# Designing a nanobody against a mycobacterial minor tail protein

The target site is a patchwork. Small, greasy side chains (alanine, valine, proline) lie beside arginines and a lysine, and exposed backbone runs between them. A binder has to cover the nonpolar ground snugly, answer the positive charges and satisfy the backbone, all with a few loops. The target is a minor tail protein from Mycobacteriaceae, and the sequence shown may be one domain of it. The binder is a nanobody, numbered sequentially along the chain rather than by an antibody scheme.

Target sequence: MSLDETYVATRRQLRGVAESLIAGPQYRATGTIRLAVRPDGFAGVAVPLAVHGTQLVWPDGAAALAGPVGALADAAGVAPGPPEGVYDVVDPLPVDAALDVDATVADWLYRSHYAGGHAIKTVLPEAHPVLWPEHFDVAATEDEVNYGVSAGDDYHPTPYAYVGPWTERTGPFWNAPFGAVRPLDAAHDVDELAAQITEFFQQGRREL

Starting binder sequence: EVQLVESGGGLVQAGGSLRLSCVASGITLNGDLSAWYRQPPGNERDWVATIFSTYLFYADSVKGRFTVSRDNAKNTLYLQMNSLEPEDTATYYCWDFDNKIWGQGTLVTVSS

Computed backbone of the complex, before any changes:
Amino acid sequence: MSLDETYVATRRQLRGVAESLIAGPQYRATGTIRLAVRPDGFAGVAVPLAVHGTQLVWPDGAAALAGPVGALADAAGVAPGPPEGVYDVVDPLPVDAALDVDATVADWLYRSHYAGGHAIKTVLPEAHPVLWPEHFDVAATEDEVNYGVSAGDDYHPTPYAYVGPWTERTGPFWNAPFGAVRPLDAAHDVDELAAQITEFFQQGRREL
Amino acid sequence: EVQLVESGGGLVQAGGSLRLSCVASGITLNGDLSAWYRQPPGNERDWVATIFSTYLFYADSVKGRFTVSRDNAKNTLYLQMNSLEPEDTATYYCWDFDNKIWGQGTLVTVSS
Repeated sequence: MSLDETYVATRRQLRGVAESLIAGPQYRATGTIRLAVRPDGFAGVAVPLAVHGTQLVWPDGAAALAGPVGALADAAGVAPGPPEGVYDVVDPLPVDAALDVDATVADWLYRSHYAGGHAIKTVLPEAHPVLWPEHFDVAATEDEVNYGVSAGDDYHPTPYAYVGPWTERTGPFWNAPFGAVRPLDAAHDVDELAAQITEFFQQGRREL
Repeated sequence: EVQLVESGGGLVQAGGSLRLSCVASGITLNGDLSAWYRQPPGNERDWVATIFSTYLFYADSVKGRFTVSRDNAKNTLYLQMNSLEPEDTATYYCWDFDNKIWGQGTLVTVSS
């Protein structure tokens, strides 16, 4: 399995965990789907549940992100499933799916998200960067422009930063159908990524 | 030794105010994510408020009445509770995601 294939498989599992084991249970208990990025994972903002490296963690324990989703949910004491009635759920993680999260590419995903949150905070100090389970991106909006970092999707399978104005733009900077994108490099640490994403967002603001 | 110690609870009349503190020792609260929870008598522990970096999140039941804040120099998380209602009666806990620990709790009783 190539690095990109390993990344996409791990990304899909982590998005599914974020949606079905954290955001869904959190929504049913509190009314929010918001997640928070962390240096080595992500967490619910309103439940004491987090992904930390290759583990799901909760107050009384932890379990590896490996094996059946239903067993993991039982261990954590949560009723699995996506948040219902909030967005159109696509490709929900089945409870009988077998997790096998790769630690190396998961770290790349976490570094990309965390660096994105830092860059949003730097460039848009009034914005509230949130990790969203639907598209698995950390994002904020200012003046009808979306700024964010995606973990990857059908457009681009690995992490990328984006600047997405609601009104179409033209010019060499605007290199994607929805605005501008910059792929992120697995070899860069979180500080290098944050600097690159900050620079990219600042250029996007200048090009508007 | 890593611990969280809540204080500032007590008996207060409806409409009153209290300020809770959560002092951390053995860790630094500059780890981005801290939260307050509460456990009403005979009920499960409910989320109250979260501070993530500089961003604040609140349960709908406390929005506009409660304010979470952090003083990094004092390694302390605060919960300012205004316009208290009898439904706010609970033991209040702070939670640290990094170390997976709760404080021991501080009891708030709001009389009608």

The structures and the verdicts on binding here are all computed: they reflect how good an interface looks to a model, and no experiment stands behind them.

In the starting model, the binder's Phe97 and Trp95 in CDR3 cover target residues around Pro48, while Asp98 forms a salt bridge with the target's Arg38. In CDR2, Phe52 and Phe57 lie near Ala36, Arg34 and Val45, Ser53 hydrogen-bonds to Lys121, and Tyr55 reaches the loop from Ala127 to Pro129. Each round mutates the best design so far, which is replaced only when the new version is predicted to be better.

## Round 1: Tyr55Asp, Phe57Trp, Phe97Tyr and Asp98Tyr

Carrying Tyr55Asp, Phe57Trp, Phe97Tyr and Asp98Tyr, the binder is probably weaker than the best design so far, which stays unchanged. Before the change, Tyr55 touches Ala127, His128 and Pro129, Phe57 covers Arg34 and Val45, Phe97 sits against Ala43, Pro48 and Ala50, and Asp98 pairs with Arg38. The model of the variant is too uncertain to read new contacts from. One plausible cost is the negative charge facing Arg38, which tyrosine cannot supply, but four mutations arrive together and none can be singled out.

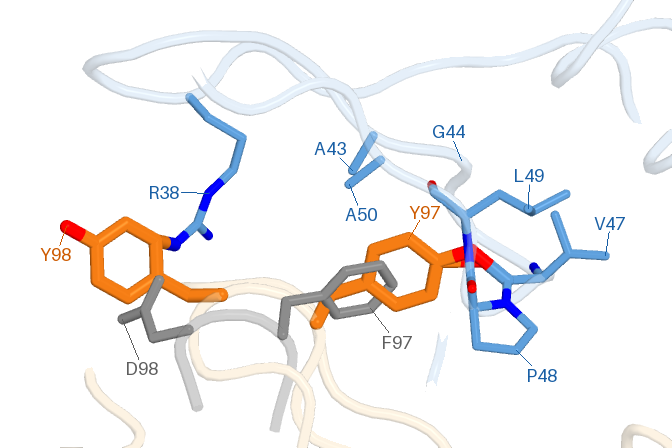
Phe97Tyr and Asp98Tyr beside target residues including Arg38, Ala43 and Pro48, with the old side chains gray, the new ones orange and the target blue. In every panel, a dashed line is a polar contact in that particular model; the text goes by what most predictions agree on, which may be fewer bonds.

## Round 2: Tyr55Phe and Phe57Tyr

The predicted outcome of Tyr55Phe and Phe57Tyr is a loss of binding to the target, so neither is kept. Both positions are in CDR2. Tyr55 starts with a hydrogen bond to the backbone of Ala127 as well as its contacts along that loop, and Phe57 rests on Arg34 and Val45. The variant again lacks a trustworthy pose. Phenylalanine has no hydroxyl, so losing the hydrogen bond at 55 may contribute, though the pair cannot be separated.

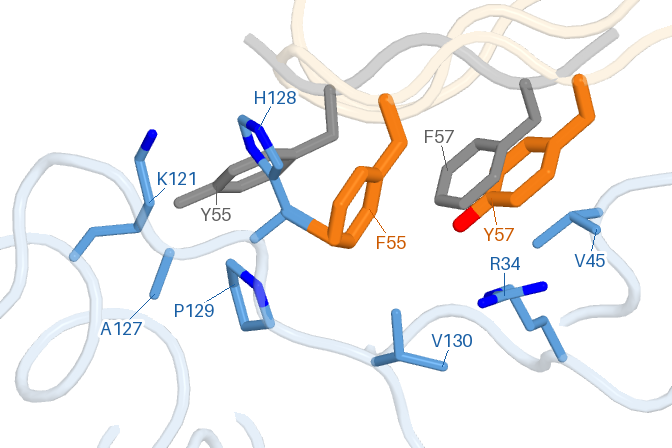
Tyr55Phe and Phe57Tyr, drawn with target residues including Arg34, Val45, Lys121 and His128.

## Round 3: Phe52Val, Ser53Asp and Phe97Tyr

Predicted binding with Phe52Val, Ser53Asp and Phe97Tyr improves, and all three are carried forward. In CDR2, the smaller Val52 keeps contact with Ala36 but gives up Val37, while Asp53 turns a hydrogen bond to Lys121 into a salt bridge. In CDR3, Tyr97 still covers Ala43, Pro48 and Ala50, adds Val47 and Leu49, and hydrogen-bonds to the backbone of Gly44 and Val47. Tyrosine probably suits this spot because it is both aromatic and polar at its tip, but the gain belongs to the set of three.

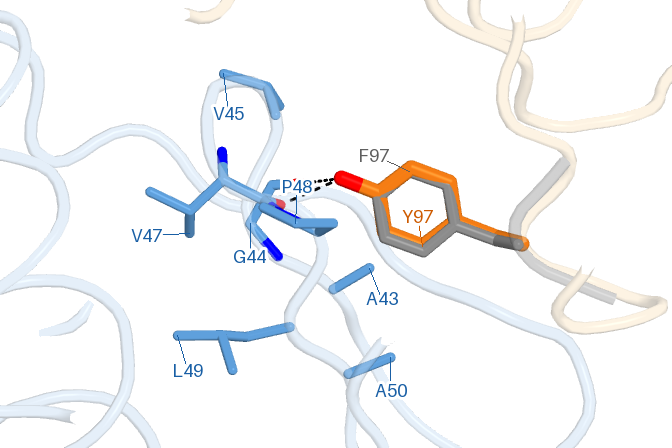
Phe97Tyr among target residues Ala43 to Ala50, including Val47 and Pro48.

## Round 4: Asp98Trp

With Asp98Trp in place, the binder is now predicted to bind the target about as before, and the best design so far keeps Asp98. The CDR3 aspartate holds Arg38 by a salt bridge; tryptophan instead lies against Arg38 and His52. Elsewhere, Asp53 loses its salt bridge with Lys121, while Tyr55 gains hydrogen bonds to the backbone of Gly117 and His118. The broad aromatic surface of tryptophan may make up for the missing charge.

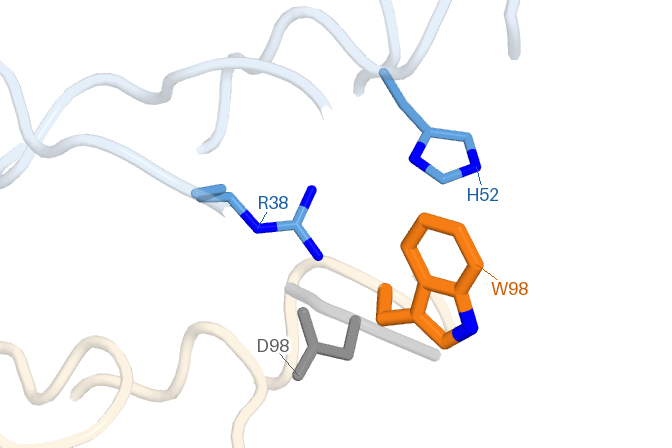
Asp98Trp beside the target's Arg38 and His52.

## Round 5: Val52Thr, Tyr55Ile, Tyr97Asn and Asp98Glu

Carrying Val52Thr, Tyr55Ile, Tyr97Asn and Asp98Glu, the binder is probably far weaker than the best design so far, and the set is dropped. It replaces Val52 on Ala36, Tyr55 on Lys121, His128 and Pro129, the well-connected Tyr97, and the Asp98 partner of Arg38. No reliable pose shows what takes their place. Asp98Glu at least preserves the charge, whereas Tyr55Ile and Tyr97Asn both remove aromatic rings, a likely but unproven part of the damage.

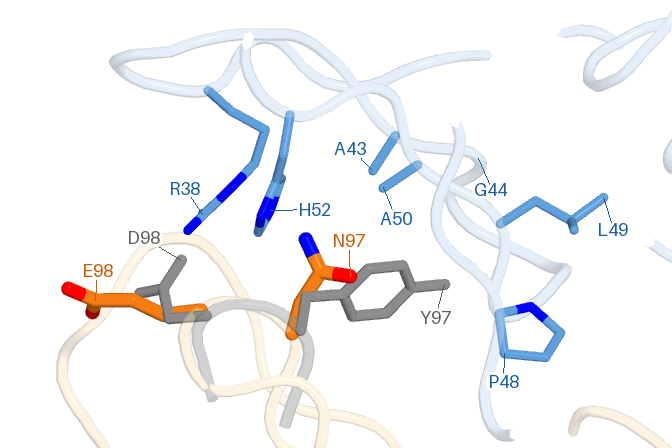
Tyr97Asn and Asp98Glu laid onto the earlier design's pose, near target residues including Arg38, Ala43 and Pro48.

## Round 6: Val52Ile and Phe57Glu

The predicted outcome of Val52Ile and Phe57Glu is a gain in binding to the target, and both are kept. In CDR2, Ile52 shifts its contact from Ala36 to Val45. Phe57 only grazes Arg34 by this stage, and Glu57 makes similarly light contact with Thr32, Arg34 and Val45. Tyr97 gives up Ala50. A negative side chain near Arg34 is sensible chemistry, but the two mutations are not tested apart.

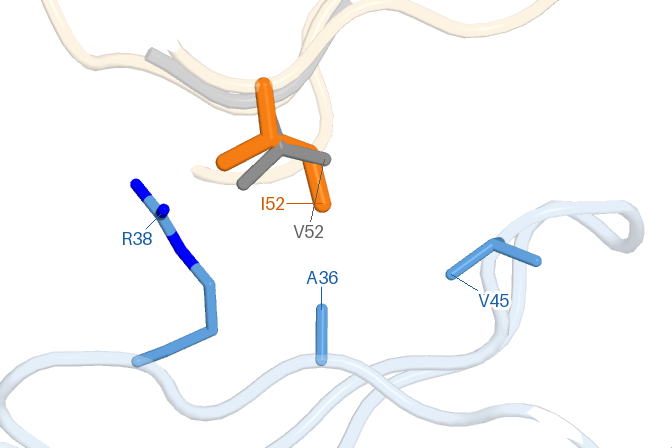
Val52Ile with the target's Ala36, Arg38 and Val45.

## Round 7: Thr54Asp and Lys100Ile

Predicted binding with Thr54Asp and Lys100Ile improves, and both join the best design so far. Thr54, in CDR2, has no lasting contact with the target; Asp54 forms a salt bridge with Lys121. In CDR3, Lys100 touches Val57, and Ile100 covers both His52 and Val57. Around them, the backbone of Gly31 gains a hydrogen bond to Arg38, but Asp32 loses its salt bridge with that arginine and Trp95 leaves Pro59. Opposite charge at 54 and a greasier side chain at 100 both fit their surroundings, and either could be contributing.

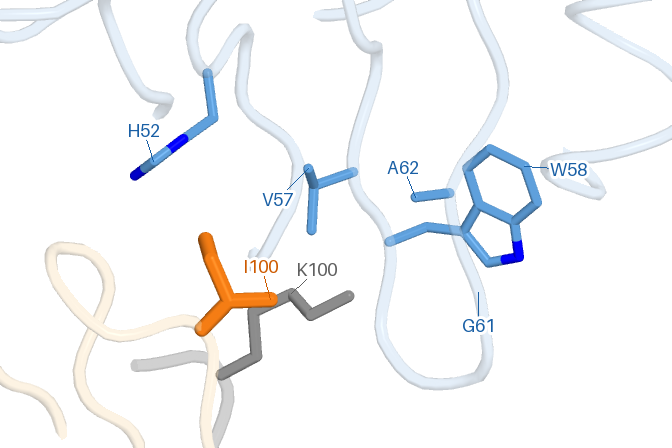
Lys100Ile near target residues including His52, Val57 and Trp58.

## Round 8: Gly31Gln, Leu33Asp and Asp98Tyr

With Gly31Gln, Leu33Asp and Asp98Tyr in place, the binder is now predicted to bind the target far less readily, so the best design so far stands. In CDR1, Gln31 loses the backbone hydrogen bond to Arg38, and Asp33 merely skims Ala36 where Leu33 had lain against Arg38. In CDR3, Tyr98 moves onto Pro39 and the salt bridge with Arg38 is gone. Tyr97 also loses Ala50, His52 and its hydrogen bond to the backbone of Val51. The weakened hold on Arg38 probably matters, though the share of each mutation is unknown.

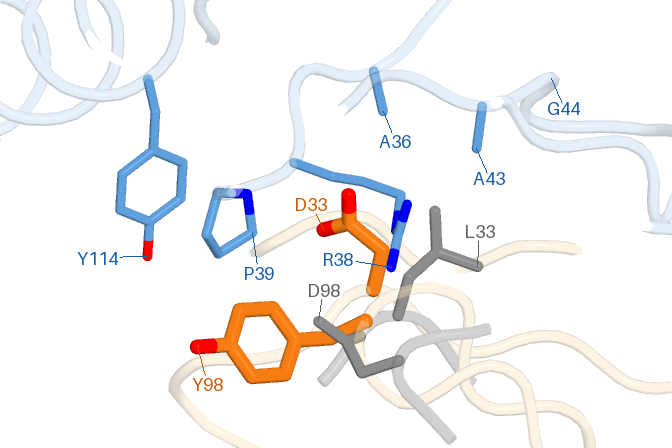
Leu33Asp and Asp98Tyr around target residues including Ala36, Arg38 and Pro39.

## Round 9: Gly31Asp

Carrying Gly31Asp, the binder is probably no different from the best design so far, which keeps Gly31. This CDR1 position hydrogen-bonds to Arg38 through its own backbone, and it does so with either residue. The aspartate side chain adds no listed contact with the target, which is consistent with the flat result.

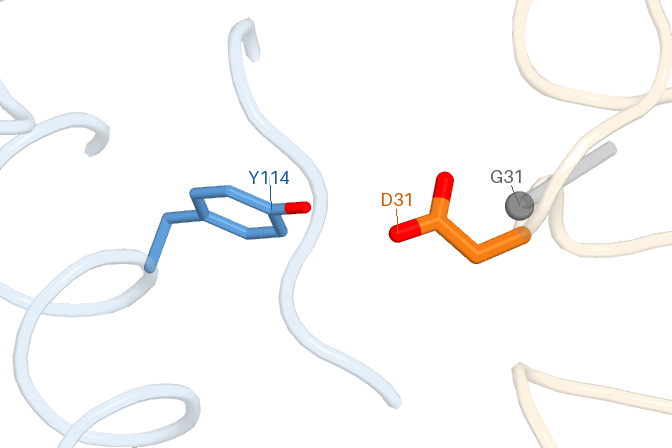
Gly31Asp, with the target's Tyr114 nearby.

## Round 10: Tyr97Phe

The predicted outcome of Tyr97Phe is a loss of binding to the target, and Tyr97 stays. In the best design so far, this CDR3 tyrosine touches Arg38, Ala43, Ala50 and His52 and hydrogen-bonds to the backbone of Val51. Phenylalanine keeps only Ala43. As the sole mutation, it isolates the effect: the ring alone is not enough here, probably because the hydroxyl helps to anchor it.

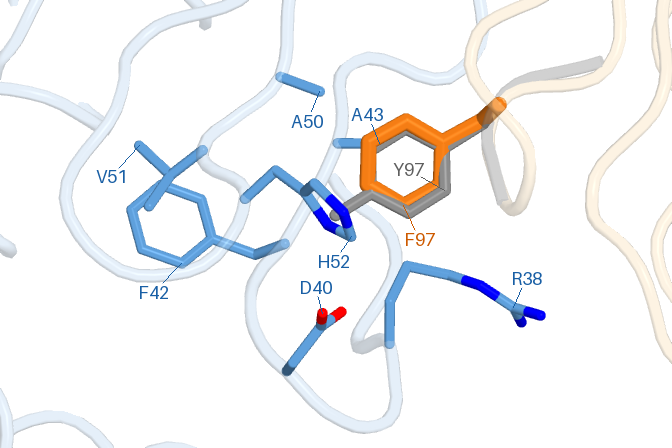
Tyr97Phe near target residues including Arg38, Ala43, Ala50 and His52.

## Round 11: Leu56Gly

Predicted binding with Leu56Gly improves, and the glycine is carried forward. Position 56 is in CDR2, but neither residue has a steady contact with the target. Nearby, Leu33 gains Ala36, while Ile52 and Glu57 gain Val45. Against that, Tyr55 loses a hydrogen bond to Arg34, and Tyr97 loses His52 and its hydrogen bond to the backbone of Val51. The gain belongs to this one mutation, but these mixed contacts do not explain it.

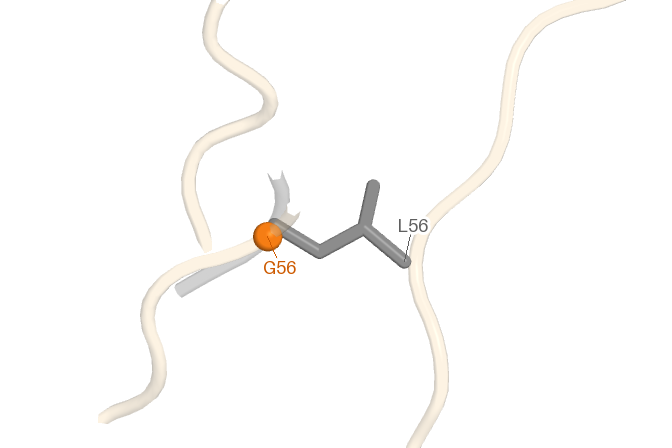
Leu56Gly, with no target residue close enough to be drawn.

## Round 12: Leu33Phe, Tyr55Leu, Tyr97His and Asp98Asn

With Leu33Phe, Tyr55Leu, Tyr97His and Asp98Asn in place, the binder is now predicted to bind the target far less readily, and none is kept. Phe33 trades Arg38 for Ala43 while holding Ala36. Leu55 touches His128, as Tyr55 did. His97 gains a hydrogen bond to the backbone of Gly44 but leaves Ala43, and Asn98 has only slight contact with Arg38. Asparagine is neutral and cannot form the salt bridge that aspartate does, one likely loss among several entangled changes.

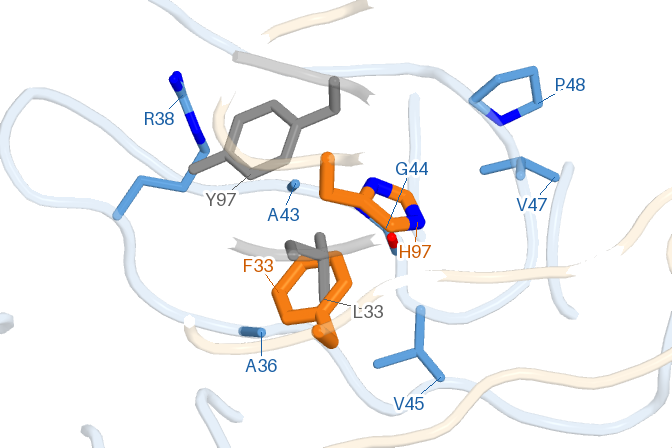
Leu33Phe and Tyr97His among target residues including Ala36, Arg38, Ala43 and Gly44.

## Round 13: Leu33Val, Asp54Ser and Tyr97Phe

Carrying Leu33Val, Asp54Ser and Tyr97Phe, the binder is probably weaker than the best design so far, which is retained. Val33 makes only light contact with Ala36, Val37 and Arg38. Ser54 loses Lys121 altogether, as expected when a charged partner becomes neutral. Phe97 actually covers more here than Tyr97 did, adding Pro48, Leu49 and Ala50 to Ala43, so wider nonpolar contact does not rescue the set.

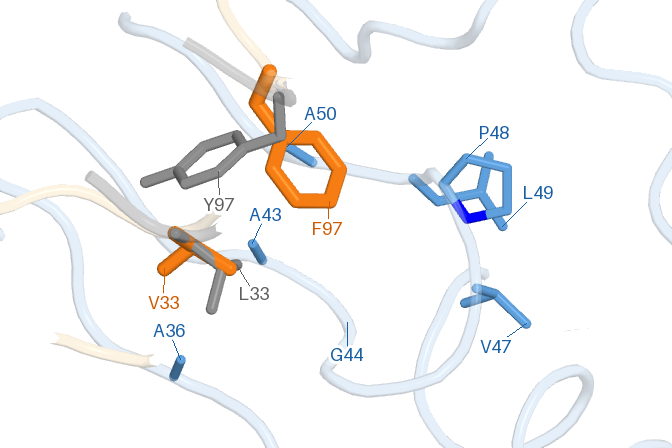
Leu33Val and Tyr97Phe near target residues including Ala36, Ala43, Pro48 and Ala50.

## Round 14: Ser34Met

The predicted outcome of Ser34Met is a gain in binding to the target, and methionine is kept. Position 34 is in CDR1, and neither side chain steadily touches the target. The listed changes are losses: Glu57 leaves Val45 and Ile100 leaves Pro59. The contacts therefore give no reason for the improvement, although the lone mutation clearly accounts for it.

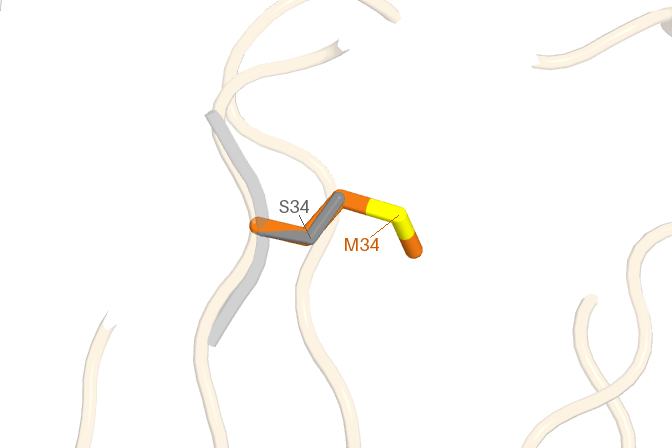
Ser34Met, with no target residue close enough to be drawn.

## Round 15: Thr28Asp, Gly31Asp, Leu33Gln and Asp53Trp

Predicted binding with Thr28Asp, Gly31Asp, Leu33Gln and Asp53Trp improves, and all four are carried forward. The broadest change is in CDR2, where Asp53 had only brushed Lys121: Trp53 now covers Val37, Tyr114, Gly117, Lys121 and Pro129. In CDR1, Gln33 gives up Ala36 but stays on Arg38 and hydrogen-bonds to the backbone of Gly44. Asp31 makes a backbone hydrogen bond to Arg38, and Asp28 touches nothing on the target. The large aromatic surface of Trp53 is a likely contributor, but the group shares the credit.

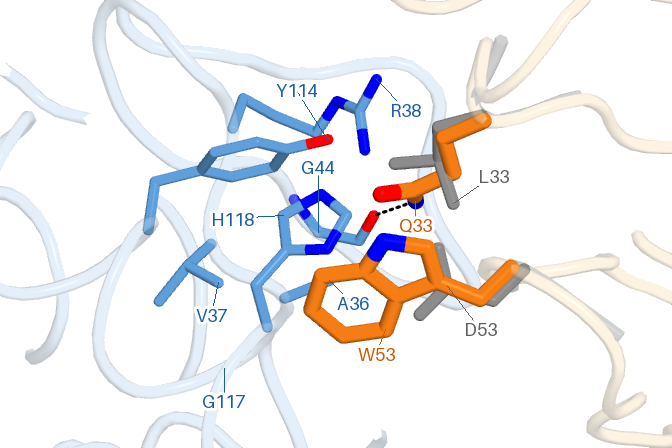
Leu33Gln and Asp53Trp with target residues including Val37, Arg38, Gly44 and Tyr114.

## Round 16: Asp54Asn and Tyr55His

With Asp54Asn and Tyr55His in place, the binder is now predicted to bind the target about as before, and the best design so far keeps Asp54 and Tyr55. Asn54 replaces the salt bridge to Lys121 with a hydrogen bond. His55 stays on His128 but loses Pro129, and its hydrogen bond moves from the backbone of Pro129 to that of Ala127. Both replacements can still hydrogen-bond, which may be why little changes.

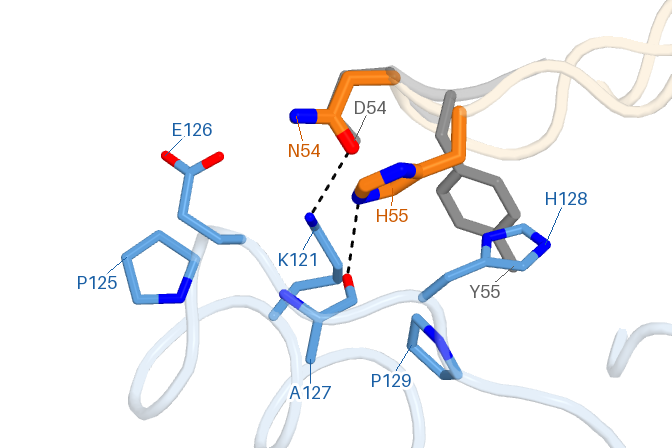
Asp54Asn and Tyr55His near target residues including Lys121, Ala127, His128 and Pro129.

## Round 17: Thr50Gln, Asp54Leu, Tyr55Phe and Tyr97Gly

Carrying Thr50Gln, Asp54Leu, Tyr55Phe and Tyr97Gly, the binder is probably far weaker than the best design so far, and the set is rejected. It disturbs Thr50, which touches Val45 and hydrogen-bonds to its backbone, along with the Asp54 salt bridge, the Tyr55 contacts and Tyr97's many links from Ala43 to His52. No dependable pose remains to compare. Glycine offers no side chain to fill Tyr97's place, a probable but not isolated cause.

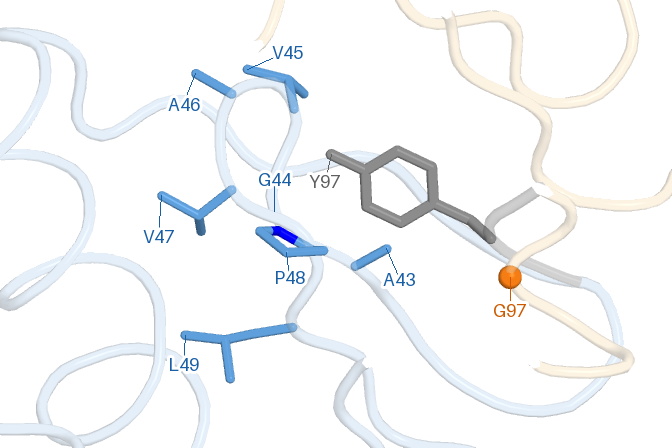
Tyr97Gly beside target residues including Ala43, Gly44, Val47 and Pro48.

## The best design overall

The best design is the one that emerges from Round 15. It is predicted to bind far better than the starting binder, and its modelled interface is confident.

Final binder sequence: EVQLVESGGGLVQAGGSLRLSCVASGIDLNDDQMAWYRQPPGNERDWVATIIWDYGEYADSVKGRFTVSRDNAKNTLYLQMNSLEPEDTATYYCWDYDNIIWGQGTLVTVSS

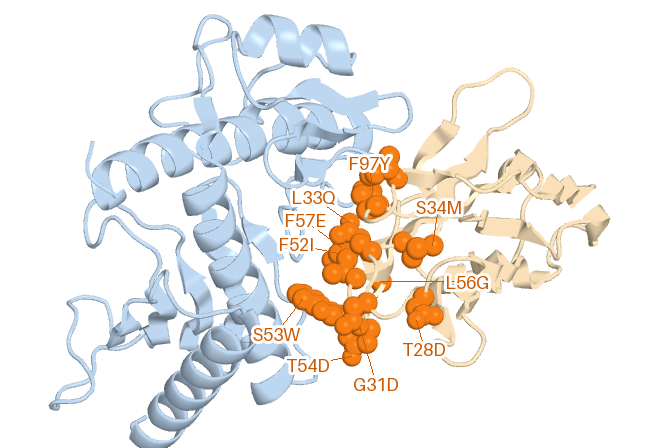
The whole final complex, with the target pale blue, the binder pale orange and the side chains that differ from the start shown as orange spheres.

## What this target wants from a binder

The predictions favor a tyrosine at 97, set among Ala43, Gly44, Val47 and Pro48. Phenylalanine loses when tested alone; asparagine, histidine and glycine appear only in losing groups. Tyr55 is also the safest choice for the Ala127 to Pro129 loop. Histidine holds there alongside Asp54Asn, while the other replacements tried all sit in losing sets.

The positive charges deserve polar or acidic partners. Asp54 serves Lys121, and asparagine seems tolerable. Glu57 suits Arg34, and Asp98 suits Arg38, although tryptophan alone at 98 does equally well. At 53, a broad tryptophan looks promising, but it is tested only in company, as is Gln33.

Nonpolar side chains suit positions 52 and 100, where isoleucine meets Ala36 and Val45, and His52 and Val57, respectively. Thr50 and the unchanged Tyr37, Trp47, Trp95 and Trp102 complete the contact surface. Gly56 and Met34 each help on their own without touching the target, so positions behind the interface are worth testing too.

What the predictions advise against is stripping Tyr97 of its hydroxyl or its ring, and changing several anchors at once. Losses from such groups show that a combination fails, not which member is to blame.